Client: What is the starting design, and how does it sit on its target?

Consultant: It is a nanobody against a bacterial dipeptidyl-peptidase SH3 domain-containing protein from Sphingomonadaceae. The structures and all effects on binding come from computation, not measurement.

Client: Here are the sequences, each numbered sequentially, without antibody numbering.

Target: MGERPDPARHAYRKDLADVALAGRVIASHFAAPRSKTLSSAADLHQSPDENSERVARLDEGAPFAMLDSRGGWAWGYGGEDRKVGYVRVDALNG

Nanobody: QVQLVESGGGLVQAGGSLRLSCAASGLTFSIDVMGWFRQAPGKEREFVAAIQSAGNTQYADSVKGRFTISRDNSKNTQYLQMNSLKPEDTAVYYCAAYARRSRYSFDGELYWGQGTQVTVSS

Co-folded model of the target and the binder:
């Protein structure tokens, strides 16, 4: 394994990682992102909790590349900058 | 026991097309994610494209609009259609697949093919 990818810009957790990171990270599962769009403005959070640290503010119409959805939260890459974090599922189209 | 076999590589002039195939064998159930990576001489291996069993796809920015990934779940086979090829696309292309090791395992495993050479001449 080379140097670890920056977790702020590369979506990986112990349980799940973006398949684009195969061979660079260790995770229990891999998935390909699904393209979503914000139907309303929402905060991107560091954890699946409304009280957790905000990583970014995402405007209505911003892209969200979703890797996981559970408990009312989607996890993936938010915005054009593709910052990693959690956004509420009800803020996403589809 | 699990094998991924790439085919379809070769030499092509810039602007041309190639279609890569990757067939998986030795698995008893569907592959969750299949994809392609490539490695040019002196460079790190990079992601090219992926497709999940549900059909959602992902592409590296450098290939969007030119490459199309698809899969036939019934054959555990994926395809990469490469159009408008450029000399920069020259690399060894590796098929990859993520699948559970058995029906009862909660963990999966990444499998890699041996690679197929794609050379795009100017």
């Amino acid at each position: 394994m080379g140097e670890r990818p920056d977790p702020a810009r590369h979506a990986y957790r112990k349980d799940l990682a973006d398949v684009a990171l195969a061979g660079r990270v260790i995770a229990s599962h891999f998935a390909a992102p699904r393209s979503k769009t914000l139907s309303s403005a929402a905060d991107l959070h560091q954890s699946p909790d409304e009280n957790s640290e905000r990583v970014a503010r995402l405007d209505e119409g911003a892209p969200f590349a979703m890797l996981d959805s559970r408990g009312g939260w989607a996890w993936g890459y938010g915005g054009e900058d593709r910052k990693v974090g959690y956004v509420r599922v009800d803020a996403l189209n589809g | 026991q699990v094998q991924l076999v790439e085919s379809g590589g070769g030499l092509v002039q810039a602007g041309g097309s190639l279609r890569l195939s990757c067939a998986a064998s030795g698995l008893t159930f569907s592959i969750d994610v299949m994809g392609w990576f490539r490695q040019a001489p002196g460079k790190e291996r990079e992601f090219v494209a992926a497709i999940q069993s549900a059909g959602n796809t992902q592409y590296a920015d450098s290939v969007k609009g030119r490459f199309t990934i698809s899969r036939d779940n019934s054959k555990n086979t994926q395809y990469l259609q490469m159009n408008s090829l450029k000399p920069e696309d020259t690399a060894v292309y590796y098929c990859a697949a993520y699948a559970r090791r058995s029906r009862y395992s909660f963990d999966g495993e990444l499998y890699w093919g041996q690679g197929t050479q794609v050379t795009v001449s100017s």

Consultant: The nanobody's framework residues F37, F47 and W112 cover target A20 and A22, while V33 in CDR1 meets target V19 and A31. CDR2 runs along target A31 to R34 and reaches D18, and CDR3 lies against target S28, H29 and F30. Each round's swaps are in the nanobody and are compared with the baseline, the best design so far.

Client: What does V33→Y do?

Consultant: It comes out far behind in the prediction. Valine fits against target V19 and A31, whereas the tyrosine variant has no reliable pose. The ring probably needs more room than this spot offers.

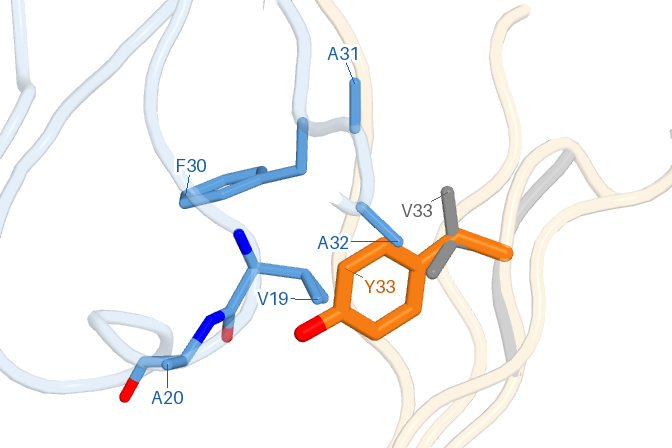
V33→Y overlaid on the baseline pose near target V19 and A31, with the old side chain gray, the new one orange and target residues blue. Only one of the repeated predictions is pictured each time, with dashes for its possible hydrogen bonds; the discussion ignores those that don't recur across predictions.

Client: How about A54→H, N56→R and L110→Q together?

Consultant: Predicted binding is much weaker. N56 in CDR2 hydrogen-bonds to the target backbone at A32 and P33, A54 grazes target R34, and L110 in CDR3 rests on target A22 and F30. The new pose is uncertain. Arginine beside R34 or a polar group on that nonpolar patch could be responsible.

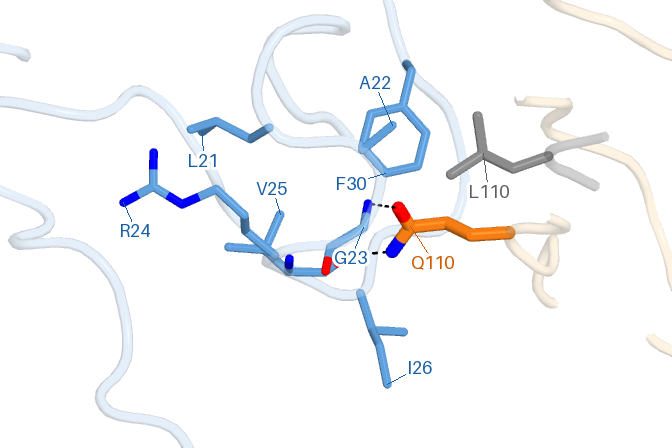
L110→Q near target A22 and F30.

Client: And Q58→F?

Consultant: It is far inferior by the score, with no dependable pose. Q58 in CDR2 hydrogen-bonds to target D18 and leans on P33. Phenylalanine cannot make that bond and may be too bulky.

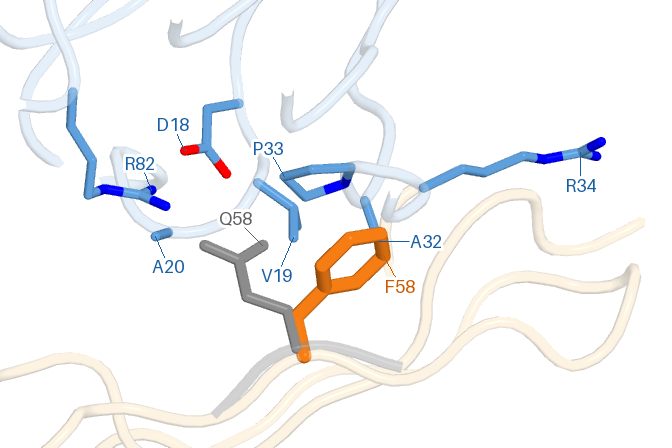
Q58→F overlaid on the baseline pose near target D18 and P33.

Client: What about F106→L, D107→G and L110→A in CDR3?

Consultant: They are expected to hurt badly. In the baseline, F106's backbone bonds to target H29, D107 brushes target S28, and L110 covers target A22 and F30. Less nonpolar cover or a floppier loop might matter, but the variant's placement is too doubtful to tell.

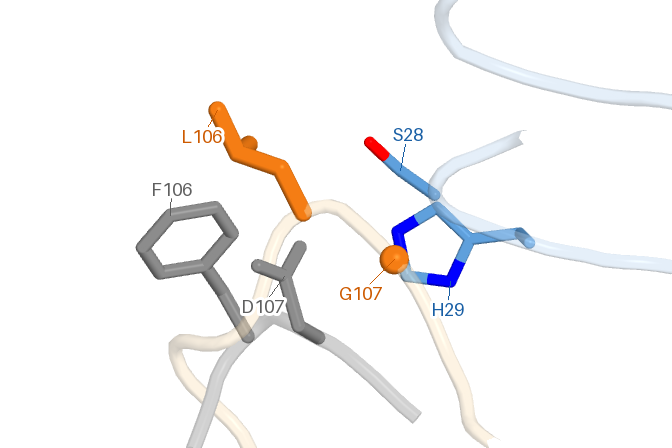
F106→L and D107→G overlaid on the baseline pose near target S28 and H29.

Client: What happens with Q52→V?

Consultant: It is predicted to diminish binding. Q52 in CDR2 lies on target A31 and hydrogen-bonds to the backbone of A32. Valine has no polar tip for that bond, a plausible cause, though its pose is unresolved.

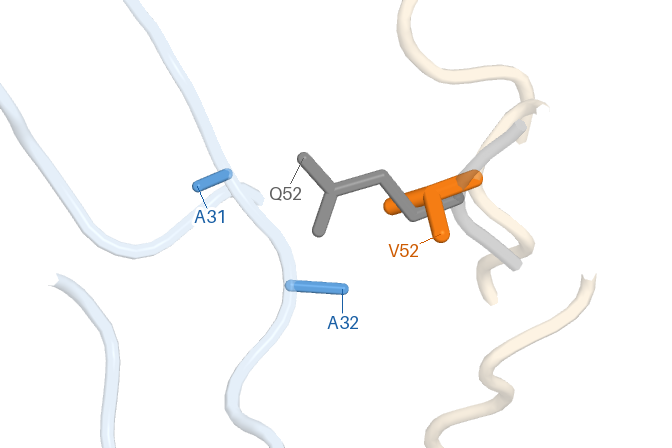
Q52→V near target A31 and A32.

Client: And N56→S, T57→I and Y98→G?

Consultant: The set comes out behind in the prediction, without a trustworthy pose. It shortens N56, which bonds to the target backbone, and alters T57, which only skims target P33. It also strips CDR3's Y98, which bonds to target S28 and H29 and presses on F30. No single swap can be blamed.

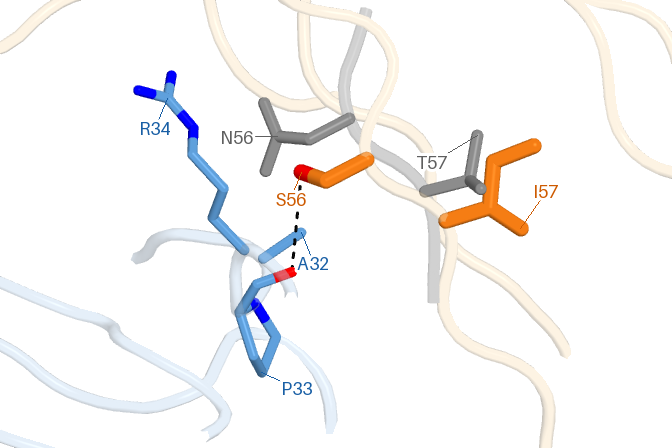
N56→S and T57→I near target A32, P33 and R34.

Client: How does L110→E fare?

Consultant: Predicted binding is far weaker, and no pose is convincing. Leucine covers target A22 and F30, and burying a charge against those nonpolar side chains is probably costly.

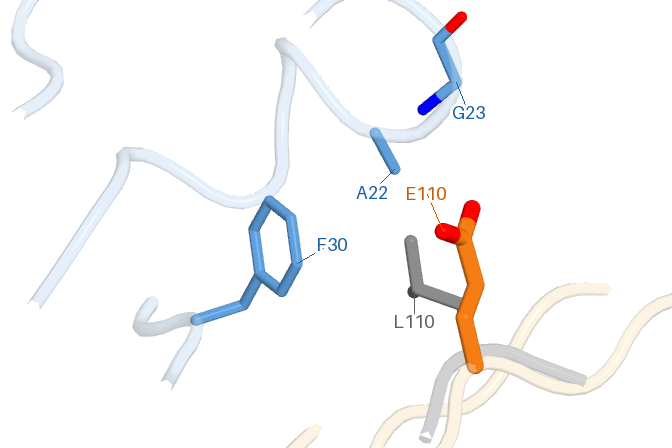
L110→E overlaid on the baseline pose near target A22, G23 and F30.

Client: What of Q52→F, Q58→W and Y98→H?

Consultant: That variant is much inferior by the score and cannot be placed reliably. Rings replace the glutamines that bond to target A32 and D18, and histidine changes the contact with target S28 to F30. The bulk at 58 recalls Q58→F, but the effects are inseparable here.

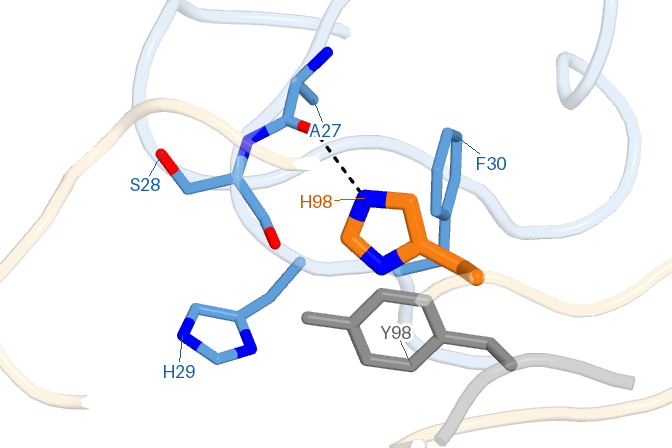
Y98→H near target S28, H29 and F30.

Client: And Y98→A?

Consultant: It comes out ahead in the prediction and becomes the baseline. Alanine keeps contact with target F30 but gives up tyrosine's hydrogen bonds to S28 and H29, and the nanobody's F106 loses its bond to H29 too. The contacts don't explain the gain, though evidently those bonds are dispensable.

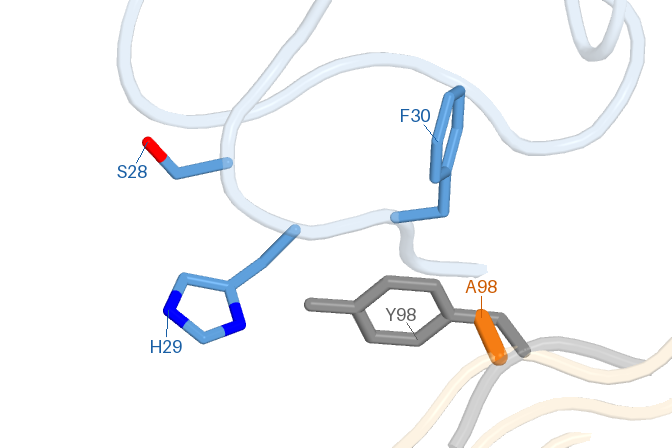
Y98→A near target S28, H29 and F30.

Client: What does R101→L do?

Consultant: It is expected to hurt. Both side chains at this CDR3 position rest on target H29, and leucine removes a positive charge close to target R70. That ought to be favorable, so the contacts leave the loss unexplained.

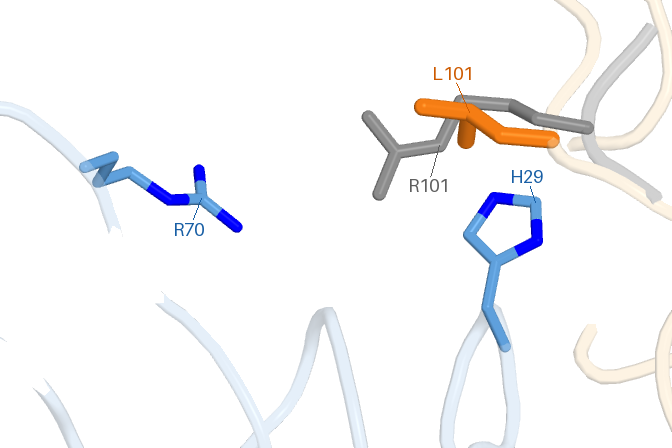
R101→L near target H29 and R70.

Client: How about R101→K, F106→Y and G108→Y?

Consultant: They are predicted to diminish binding sharply, and the pose is uncertain. Lysine keeps the charge near target R70, while F106 only grazes target S28. G108 lies by target A27 and S28, where a tyrosine might crowd the loop, but that swap isn't isolated.

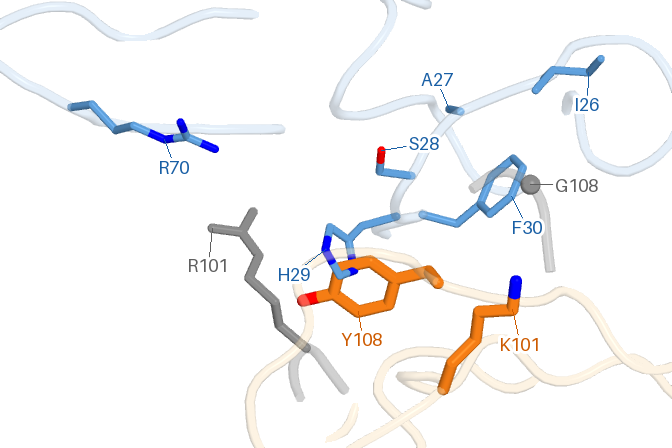
G108→Y and R101→K overlaid on the baseline pose near target A27, S28, H29 and R70.

Client: And Q52→D, Q58→N and F106→V?

Consultant: Predicted binding is stronger, and all three carry forward. D52 trades glutamine's contacts with target A31 and A32 for a salt bridge to R34. Q58 by now only leans on target P33, whereas the shorter N58 also hydrogen-bonds to its backbone. V106 stays marginal, near target S28 and H29. The new polar pairings are the likely benefit, though the credit is shared.

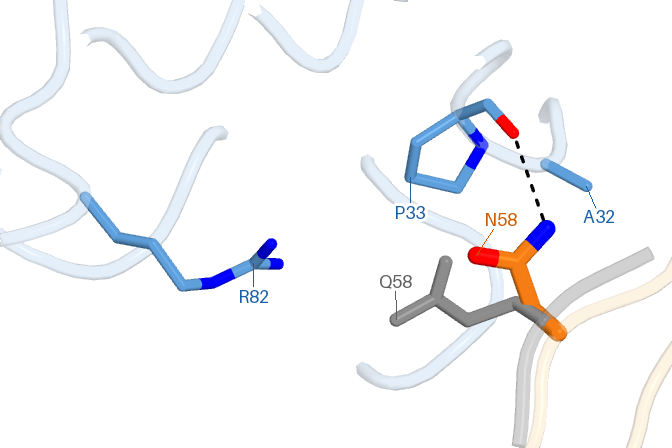
Q58→N near target A32, P33 and R82.

Client: What about D32→E, S105→N and L110→Y?

Consultant: They fall far behind in the prediction. In CDR1, E32 loses aspartate's light touch on target F30, and position 105 has no lasting contact either way. Y110 still covers target A22 and F30. The nanobody's G108 gains a backbone bond to target A27, but N56 and N58 lose theirs to target P33, suggesting a shift that loosens CDR2.

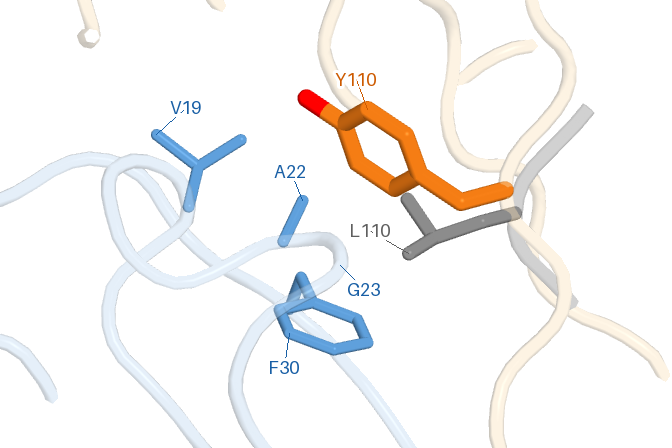
L110→Y near target V19, A22 and F30.

Client: How do A54→D, A98→F and L110→I fare?

Consultant: They are predicted to boost binding and join the baseline. D54 turns a glancing contact with target R34 into a salt bridge. Where A98 by now hardly reaches target F30, F98 spans V19, A22 and F30. I110 keeps target F30 but leaves A22, and the nanobody's V33 gains contact with target A32. Charge pairing and fuller nonpolar packing could both contribute.

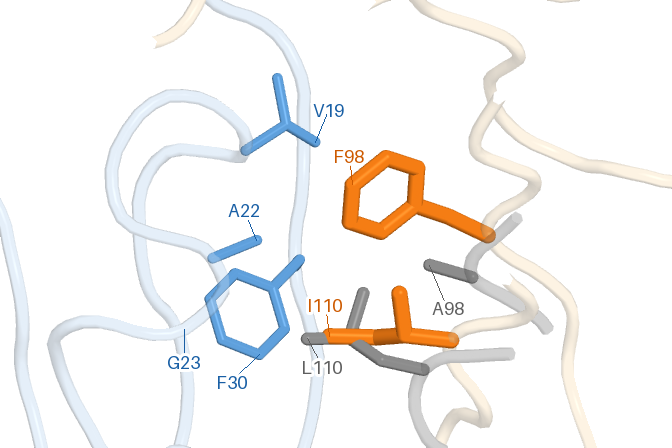
L110→I and A98→F near target V19, A22 and F30.

Client: And V106→I?

Consultant: Predicted binding is about the same, so valine stays. It skims target S28 and H29, and isoleucine skims only H29. An extra carbon at the rim seems to matter little.

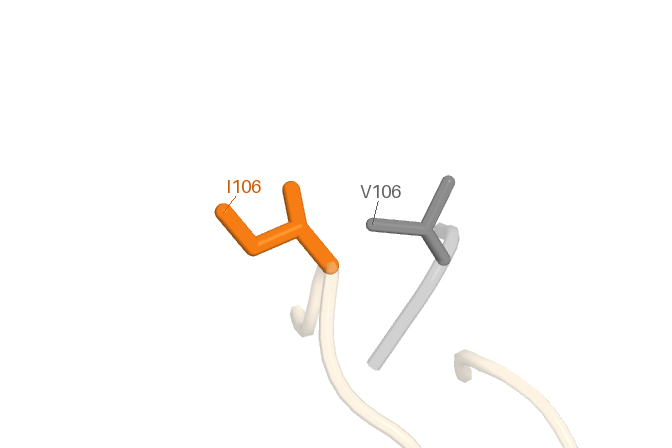
V106→I, with the baseline nanobody overlaid on the new pose and no target residue close enough to draw.

Client: What does E109→R do?

Consultant: It is about level by the score, and the baseline stands. Neither side chain at this CDR3 position holds a target contact, which may be why reversing the charge is tolerated. The nanobody's R101 picks up contact with target H29, to no evident benefit.

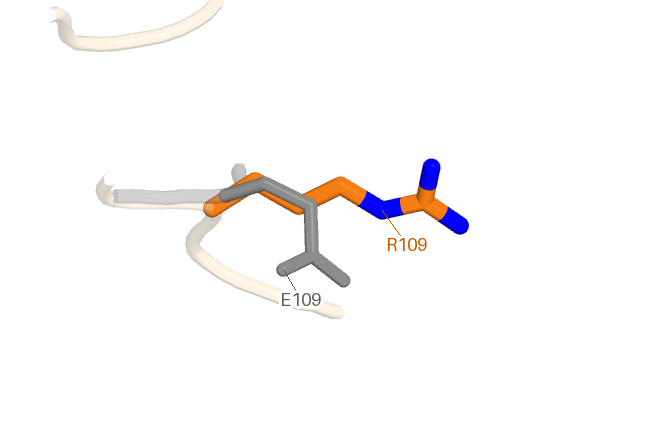
E109→R, with no target residue close enough to draw.

Client: What about N58→A, F98→V and G108→L?

Consultant: They are expected to hurt greatly. A58 loses the bond to target P33, and V98 keeps only F30 of the target's nonpolar patch. L108 retains glycine's backbone bond to target S28 and adds contact with H29. Elsewhere, nanobody A50 and I110 gain contact with target V19 and A22, but V33 leaves target A32, D52 loses its salt bridge and N56 its bond to target P33. The extra packing apparently cannot offset the weakened CDR2 contacts.

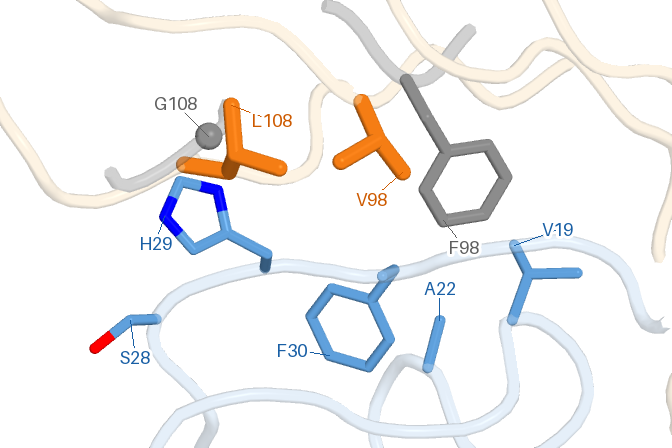
F98→V and G108→L near target V19, A22, S28, H29 and F30.

Client: Which design is best overall?

Consultant: The baseline carrying Q52→D, A54→D, Q58→N, Y98→F (by way of alanine), F106→V and L110→I. It comes out far ahead of the start in the prediction, with a confidently modelled interface.

Its sequence is: QVQLVESGGGLVQAGGSLRLSCAASGLTFSIDVMGWFRQAPGKEREFVAAIDSDGNTNYADSVKGRFTISRDNSKNTQYLQMNSLKPEDTAVYYCAAFARRSRYSVDGEIYWGQGTQVTVSS

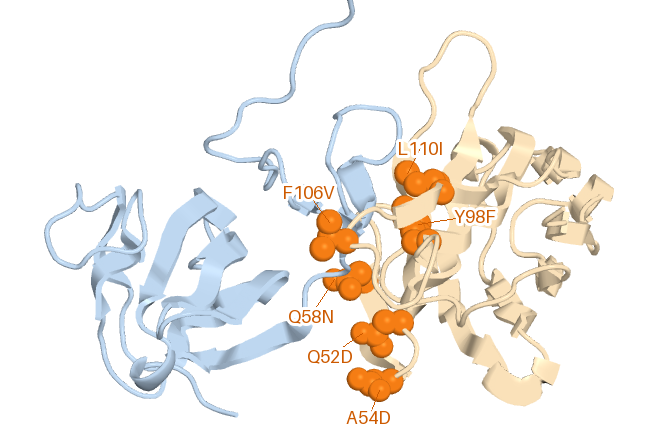
The whole final complex, with the target pale blue, the nanobody pale orange and side chains that differ from the start as orange spheres.

Client: So what does this target want from a binder?

Consultant: The predictions favor nonpolar cover for target V19, A20, A22 and F30, supplied by nanobody V33, F98 and I110 with framework F37, F47 and W112. They also favor short polar side chains in CDR2: D52 and D54 pair with target R34, while N56 and N58 bond to the backbone of target P33. Nanobody G108 adds a backbone bond to target S28. Most of the retained swaps arrive in groups, so their individual worth is uncertain.

On the nanobody, the predictions argue against tyrosine at 33, phenylalanine at 58, valine at 52, leucine at 101 and glutamate at 110. They also disfavor combinations that gain contacts elsewhere while costing CDR2 its hold on target P33 and R34.